Researcher: The target is large ribosomal subunit protein bL12 from Akkermansia muciniphila.

Target sequence: MADINKIAEELGTLTILEAADLVKLLEEKWGVSAAAPVAAAGAAAAPAEAEEEKTEFNVVLTEAGANKIAVIKAVREVKAGLGLVDAKKLVEGTPAVILEAVSKDEANAAKAKLEEAGAKVDVK

Starting antibody Fv, numbered sequentially along each chain: VH: QVQLVQSGAEVKKPGASVKVSCKASGYTFTDYDMHWVRQAPGQGLEWMGYIIPFDGDTKYNEKFRGKATMTSDTSASTAYMELSSLRSDDTAVYYCARESDSTASMAYWGQGTTVTVSS VL: DIVMTQSPSTLSASVGDRVTITCKASQDISKHLAWYQQKPGKAPKLLISDASSLQSGVPSRFSGSGSGTEFTLTISSLQPDDFATYFCQQIHSLPYTFGQGTKLEIK

Predicted complex (target, then binder):
């Protein structure tokens, strides 16, 4: 375990120019920006805020593709309680909302199944 | 009006097979799933599966996979269910049922076909 | 498989009574529940779909409620025609399982 106190003392002896050079070196070495560590307190919170705030997603079938029968069956596997006639209406009436207010994992699983059947799908 | 008419009662010996028919009228046969439900004497209802008539694809309750085979003839607007290797505990009334217009619930039912398996 | 449990198994009541039959699902089925009525020697008849949507031709004394895991069928004022066995069914995920039934008998 590195001695954090010793590191802090050594950093405290740097001039402003030396600290700026060290920040540049660390950005290059770790593949991050210095604004990202302050923003990891401050600026990683801002980019992450948009994704962390969104907990509910809609799954929108935008295009059925060439194999409508396969997509109809996939829609029925993803959307519970759906009869054959209503599944056909959804697939023929794209763009159509298939799922509303579901978790990100549920939305992505539904997208994967629908895309496997040949459809185009947005998670919003 | 939607009507489902099933074939008549059957008496079979163990080891035989039986094929129950369900003739549909009053709607476009290929637009709706056809479900099969069994009811043993004095017992509740069991969902067996459905067939999708426009391509013949099926979904079975795993309990009946290998026992029941569901088919359809779209030119005759008729669904079929064949039960193989009959045993006495296959004795039941077997219903066909069409889903409702908006849900997978079963809005229209055949009159039932009694299958009796005895030695 | 989703297990559907009805209560009570048998219910005795008189004409004019208000009765309630309960159906519990072993997991969340949203509103994907149907209620059926069956008389001896007859096919089941769909009463209610999506937990609360009354089927055409079904008397308004029948009502359904609930979501998630608990559902009820209520008959506000029993008529002689209502003595039958009642089944719930989940249509949320395959296999579409039924409850074991509730026999409603004349007292």
């Amino acid at each position: 375990m590195a001695d954090i106190n010793k590191i802090a003392e050594e950093l405290g002896t740097l001039t402003i120019l030396e600290a700026a050079d060290l920040v540049k070196l660390l950005e290059e070495k770790w593949g991050v920006s210095a604004a990202a560590p302050v923003a990891a307190a401050g600026a990683a919170a801002a980019p992450a805020e948009a994704e962390e705030e969104k907990t509910e997603f809609n799954v929108v079938l935008t295009e059925a593709g060439a194999n409508k029968i396969a997509v109809i069956k996939a829609v029925r596997e993803v959307k519970a309680g759906l009869g054959l006639v209503d599944a056909k209406k959804l697939v023929e009436g794209t763009p159509a909302v298939i799922l509303e207010a579901v978790s990100k994992d549920e939305a992505n699983a539904a997208k994967a199944k629908l895309e496997e059947a040949g459809a185009k799908v947005d998670v919003k | 009006q939607v009507q489902l008419v099933q074939s008549g009662a059957e008496v079979k010996k163990p080891g035989a097979s039986v094929k129950v028919s369900c003739k549909a009228s009053g709607y476009t046969f290929t637009d709706y799933d056809m479900h099969w439900v069994r009811q043993a004497p004095g017992q509740g209802l069991e969902w067996m599966g459905y067939i999708i008539p426009f391509d013949g694809d099926t979904k079975y309750n795993e309990k009946f996979r290998g026992k029941a085979t569901m088919t359809s003839d779209t030119s005759a607007s008729t669904a079929y269910m064949e039960l193989s290797s009959l045993r006495s505990d296959d004795t039941a009334v077997y219903y066909c049922a069409r889903e409702s217009d908006s849900t997978a619930s079963m809005a229209y039912w055949g009159q039932g076909t009694t299958v009796t398996v005895s030695s | 498989d989703i297990v559907m449990t009805q209560s009570p198994s048998t219910l005795s009541a008189s004409v004019g009574d208000r009765v309630t039959i309960t159906c519990k699902a072993s997991q969340d089925i949203s509103k994907h529940l149907a209620w059926y009525q069956q008389k001896p020697g007859k096919a089941p008849k769909l009463l209610i779909s999506d937990a609360s949507s009354l089927q055409s031709g079904v008397p308004s004394r029948f009502s359904g409620s609930g979501s998630g895991t608990e559902f009820t069928l209520t008959i506000s004022s029993l008529q002689p025609d209502d003595f039958a066995t009642y089944f719930c069914q989940q249509i949320h995920s395959l296999p579409y399982t039924f409850g074991q039934g509730t026999k409603l008998e004349i007292k």

Modeller: The structures and binding outcomes here are all computed predictions, not measurements.

Researcher: Does heavy A104P, in CDR-H3, improve recognition of the target?

Modeller: Yes, predicted recognition improves greatly, and this candidate becomes the running best. Heavy Ala104 makes a backbone hydrogen bond with target Gly81. Proline gives that up and lies against target Gly81, Leu82 and Gly83. Its ring probably suits this glycine-rich loop, and may also stiffen CDR-H3. Nearby, light His92 replaces light Ile91 as a backbone partner of target Gly81, heavy Asp33 gains contact with target Leu84, and heavy Glu99 loses its packing against target Gly83.

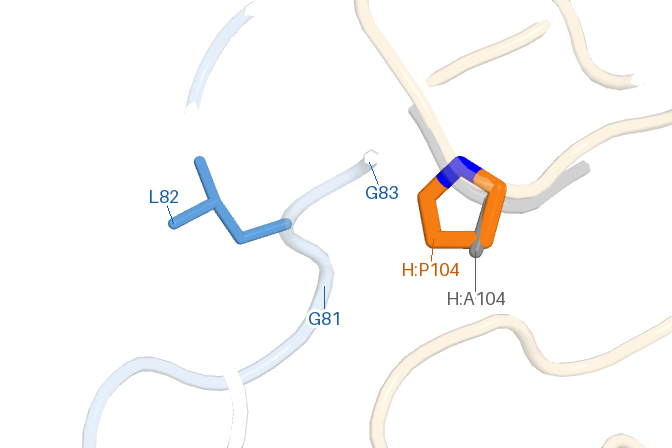
Heavy A104P beside target Gly81, Leu82 and Gly83, with the old side chain gray, the new one orange and target residues blue. In every panel, a dashed line is a polar contact in that particular model; the text counts only contacts that most of the models share.

Researcher: Is heavy S102T, in the same loop, something I'd regret ordering?

Modeller: Probably; predicted binding gets worse, so serine stays. Heavy Ser102 grazes target Gly83 and Asp86, while threonine keeps only the faint contact with Asp86. So small a difference doesn't readily explain the loss.

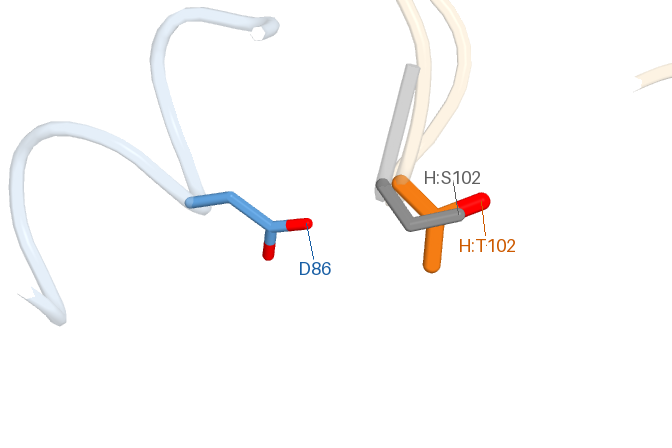
Heavy S102T near target Asp86.

Researcher: Would heavy F54I + light I91V hurt the binder's grip?

Modeller: No, the modelled grip improves, and both edits join the running best. In CDR-H2, heavy Ile54 rests against target Ile69 as phenylalanine does. In CDR-L3, light Val91 only skims target Gly81, like the isoleucine it replaces. Both side chains shrink and stay hydrophobic, but the contacts don't account for the gain, and neither edit can be credited alone.

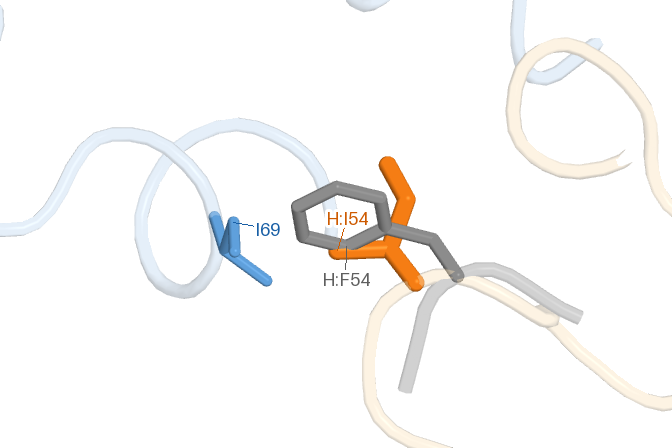
Heavy F54I beside target Ile69.

Researcher: Does heavy D33V, in CDR-H1, confer better recognition?

Modeller: Yes, recognition is predicted to improve, and the edit is carried forward. Heavy Asp33 forms a salt bridge with target Arg76 and touches target Leu84; valine keeps only the leucine contact. A nonpolar side chain plausibly suits that leucine better, and heavy Glu99 still pairs with the arginine.

CDR-H3 contacts shift too. Heavy Asp101 now meets target Val85 and forms a backbone hydrogen bond with target Asp86, while heavy Ser102 forms one with target Gly83. Heavy Pro104 loses its contact with that glycine, and light His92 its bond to target Gly81. The benefit may partly come from this rearrangement.

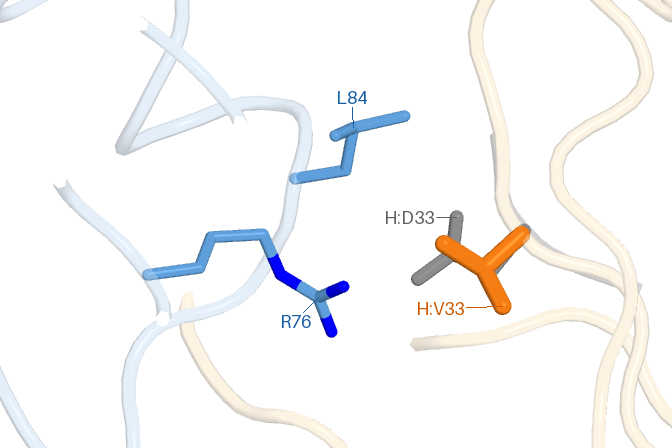
Heavy D33V with target Arg76 and Leu84.

Researcher: Would I regret ordering heavy D55R, in CDR-H2?

Modeller: Probably; computed binding gets far worse, and the running best stands. Heavy Asp55 makes a salt bridge with target Lys73. Arginine loses it and leans on target Ile69, while heavy Ile52 also comes away from the lysine. Putting a positive charge near another likely adds repulsion to the cost of the broken pair.

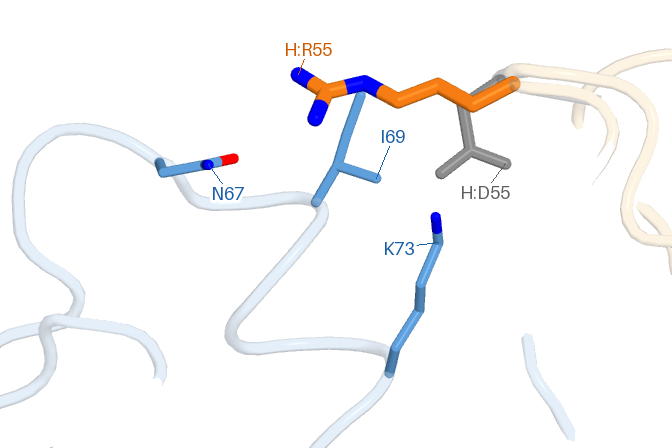
Heavy D55R with target Asn67, Ile69 and Lys73.

Researcher: Would heavy D55S hurt the grip?

Modeller: Yes, it is expected to weaken binding, so it is set aside. Serine only brushes target Ile69 and Lys73, and heavy Ile54 loses its packing against that isoleucine. A small polar group apparently cannot stand in for the salt bridge.

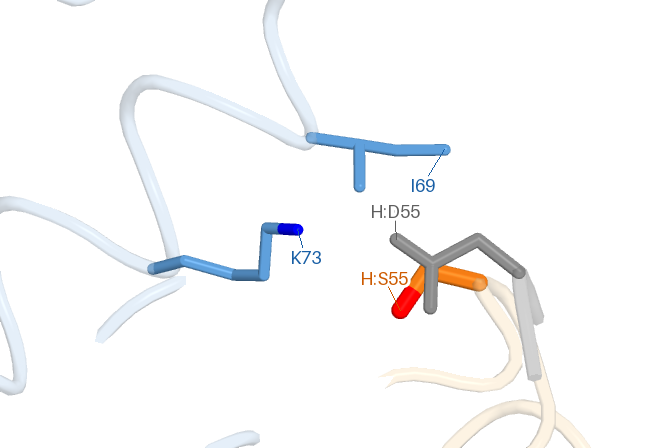
Heavy D55S near target Ile69 and Lys73.

Researcher: Does heavy D55Y improve recognition?

Modeller: No, predicted recognition worsens, and aspartate stays. Tyrosine trades the salt bridge for packing against target Ile69 and Lys73, which lose their contacts with heavy Ile54 and Ile52, respectively. Heavy Ser102 gains a hydrogen bond to target Asp86. Covering the lysine with a ring seems to be worth less than pairing with its charge.

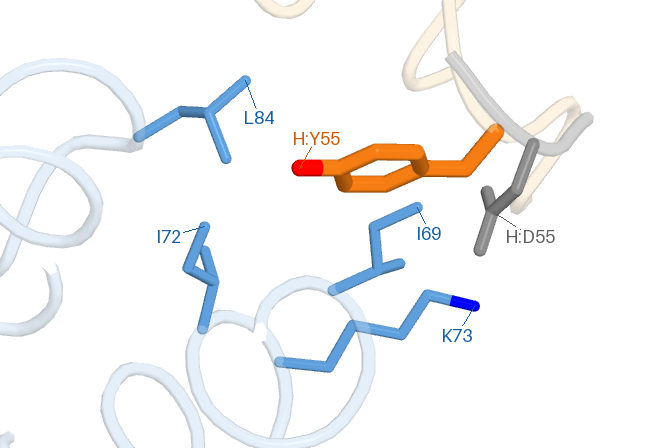
Heavy D55Y among target Ile69, Ile72, Lys73 and Leu84.

Researcher: Is heavy D101M, in CDR-H3, an order I'd regret?

Modeller: Not really; predicted binding is about the same, and the running best is unchanged. Methionine keeps both the packing against target Val85 and the backbone hydrogen bond with target Asp86, to which heavy Ser102 adds a bond. A backbone interaction needs no particular side-chain charge, which may explain the tolerance.

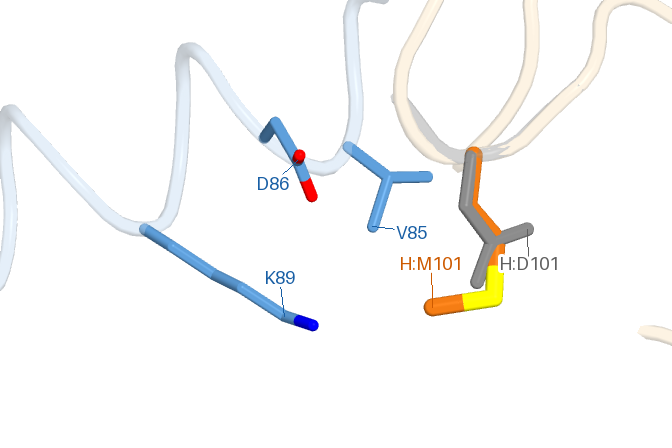
Heavy D101M with target Val85, Asp86 and Lys89.

Researcher: Would heavy Y32F + heavy D55I loosen the binder's hold?

Modeller: Yes, modelled binding is much weaker, and neither edit is kept. In CDR-H1, heavy Phe32 sits against target Val85 just as tyrosine does. Heavy Ile55 touches target Ile69 but cannot form the salt bridge with target Lys73, which also loses heavy Ile52. The other edits at heavy position 55 make that missing bridge the likelier cause, though this candidate doesn't separate the two.

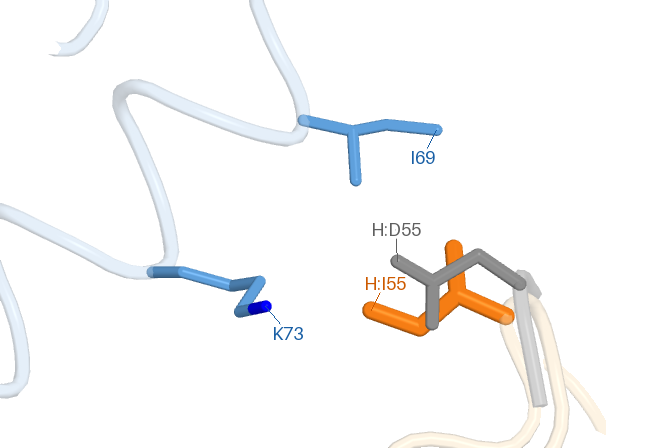
Heavy D55I beside target Ile69 and Lys73.

Researcher: Does heavy D101N + light H92G give better recognition?

Modeller: No; predicted recognition is essentially unaffected, so the pair is left out. Heavy Asn101 preserves aspartate's contacts with target Val85 and Asp86, again without the charge. In CDR-L3, light His92 rests on target Ala80, whereas glycine only grazes Ala80 and Gly81. That packing looks dispensable, unless the two edits offset each other.

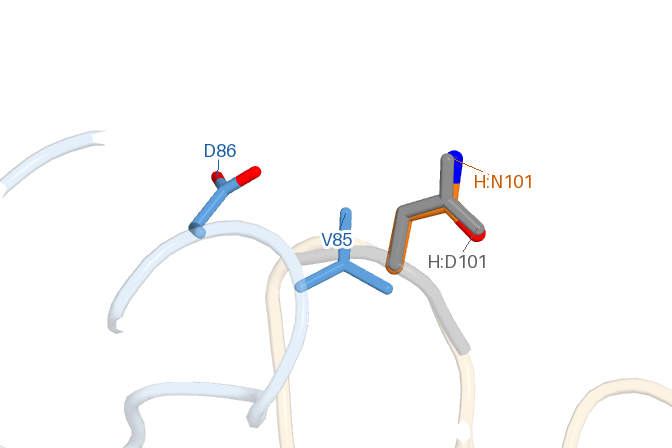
Heavy D101N with target Val85 and Asp86.

Researcher: Binding-wise, would I regret heavy S102H?

Modeller: Not really; computed binding hardly changes, and serine remains. Histidine keeps the backbone hydrogen bond with target Gly83 and adds both packing and a hydrogen bond with target Asp86. Heavy Asp101 loses its contact with target Val85, however, so the gains and the loss may cancel.

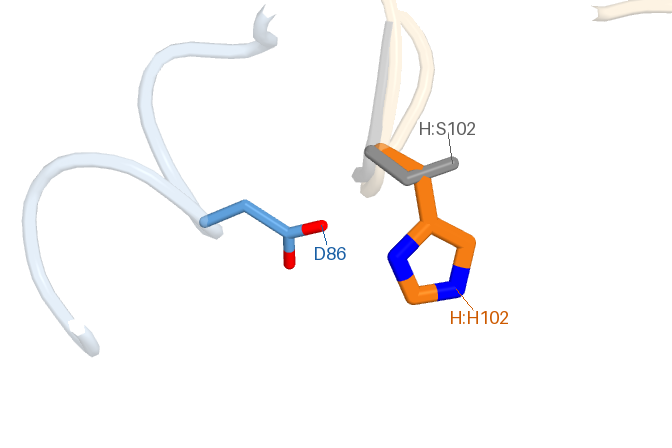
Heavy S102H near target Asp86, with the old binder laid onto the new pose.

Researcher: Would light V91T hurt the grip?

Modeller: No, binding is predicted to hold steady, and the running best keeps valine. Threonine has a similar shape, with a hydroxyl replacing a methyl, and both make only glancing contact with target Gly81. Heavy Ser102 picks up a hydrogen bond to target Asp86, with no evident benefit.

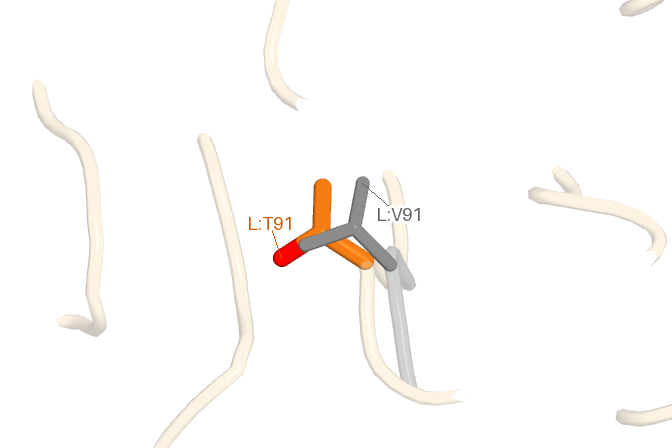
Light V91T, with no target residue close enough to be drawn.

Researcher: Does heavy S102Y + light H92L improve recognition?

Modeller: No, modelled recognition worsens sharply, and both edits are dropped. Heavy Tyr102 retains the backbone bond with target Gly83 and lies against target Asp86, but heavy Asp101 comes off target Val85. Light Leu92 scarcely reaches target Ala80 and Gly81, and light His32 loses both its hydrogen bond and its packing with that alanine. The new side chains may together disturb how the target loop sits between the chains, but neither can be blamed alone.

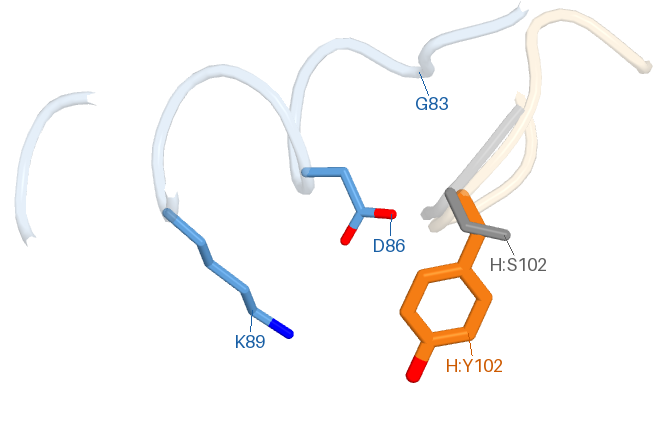
Heavy S102Y with target Gly83, Asp86 and Lys89.

Researcher: Would I regret ordering heavy S102T on the current running best?

Modeller: Not really; this time predicted binding is about level, and serine is retained. Threonine preserves the backbone bond with target Gly83 and adds packing against target Asp86. The same edit is unfavorable in the earlier candidate, where that bond is absent, so its effect seems to depend on how the loop is seated.

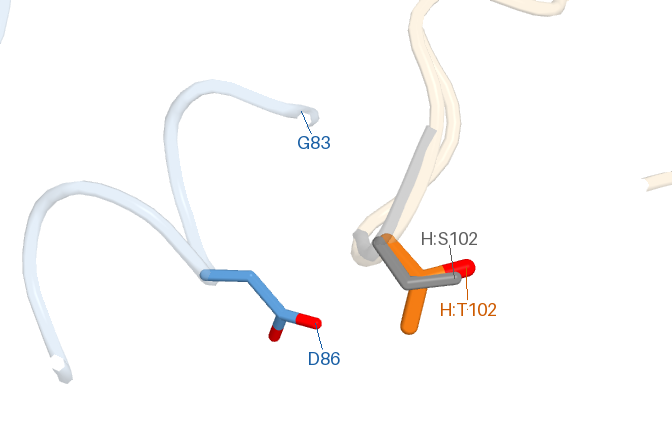
Heavy S102T beside target Gly83 and Asp86.

Researcher: Would heavy I52M, in CDR-H2, weaken the hold?

Modeller: No, binding is expected to stay about the same, and isoleucine remains. Methionine keeps the packing against target Lys73 and also reaches target Leu84. Heavy Ser102 gains a hydrogen bond to target Asp86, while heavy Tyr50 loses one to target Arg76. The longer hydrophobic side chain appears to fit without a net advantage.

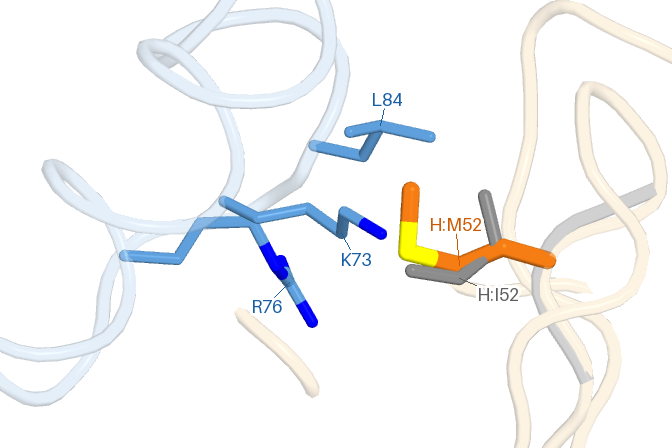
Heavy I52M among target Lys73, Arg76 and Leu84.

Researcher: Does light H32N, in CDR-L1, confer improved recognition?

Modeller: No; computed recognition is much the same, so the edit isn't adopted. Light His32 hydrogen-bonds to the backbone of target Ala80 and lies against Ala80 and Gly81. Asparagine keeps only the glycine contact. The contacts don't show why that loss is tolerated.

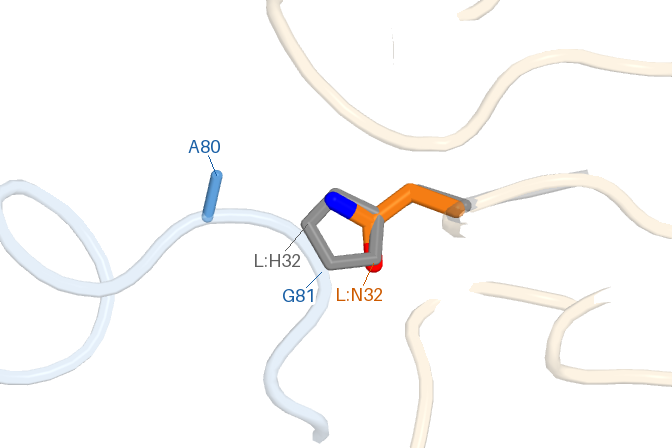
Light H32N beside target Ala80 and Gly81.

Researcher: Is light Y96W, in CDR-L3, something I'd regret ordering?

Modeller: Not really; predicted binding is about unchanged, and tyrosine stays. Light Tyr96 just brushes target Arg76, and tryptophan makes no consistent contact with the target, so there is probably little to lose here.

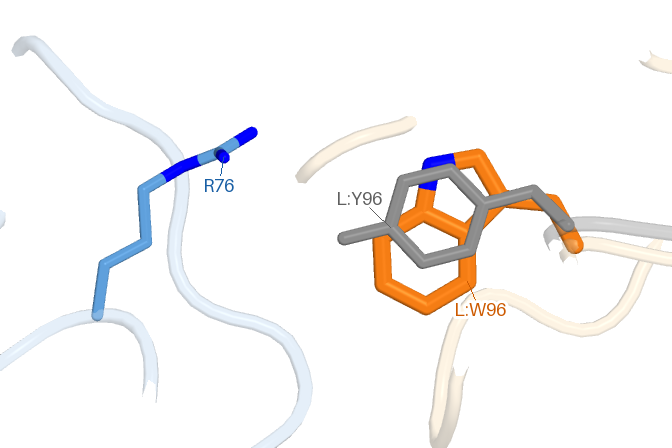
Light Y96W near target Arg76.

Researcher: Which candidate is best overall?

Modeller: The one carrying heavy D33V + heavy F54I + heavy A104P + light I91V. It is predicted to bind far better than the start, and its interface is modelled with confidence.

Its sequence: VH: QVQLVQSGAEVKKPGASVKVSCKASGYTFTDYVMHWVRQAPGQGLEWMGYIIPIDGDTKYNEKFRGKATMTSDTSASTAYMELSSLRSDDTAVYYCARESDSTPSMAYWGQGTTVTVSS VL: DIVMTQSPSTLSASVGDRVTITCKASQDISKHLAWYQQKPGKAPKLLISDASSLQSGVPSRFSGSGSGTEFTLTISSLQPDDFATYFCQQVHSLPYTFGQGTKLEIK

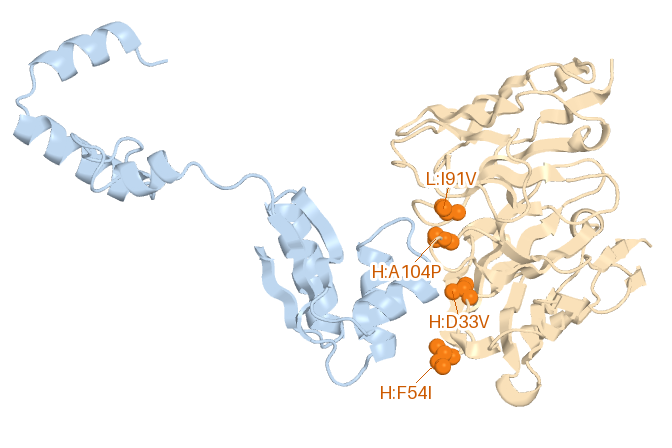
The whole final complex, with the target pale blue, the binder pale orange and the side chains that differ from the start as orange spheres.

Researcher: What does this target want from a binder?

Modeller: The predictions favor acidic side chains facing the basic residues on its helices: heavy Asp55 and Asp57 at target Lys73, heavy Glu99 at target Arg76, and heavy Asp31 at target Lys88. Of these, only heavy Asp55 is varied, and every candidate replacing it fares worse. Not every salt bridge is worth keeping, though, since valine is preferred to aspartate at heavy position 33, beside target Leu84.

They also favor proline at heavy position 104 against target Gly81 and Leu82, with packing from heavy Tyr32, Ile52 and Ile54 on target Val85, Lys73 and Ile69, respectively. Heavy positions 101 and 102 hydrogen-bond through their backbones and accept several side chains, while the light chain tolerates several edits without gaining from them.

The predictions argue against removing the negative charge at heavy position 55, especially reversing it, and against combining heavy Tyr102 with light Leu92. Extra contacts with target Asp86 from heavy position 102 bring no clear predicted gain.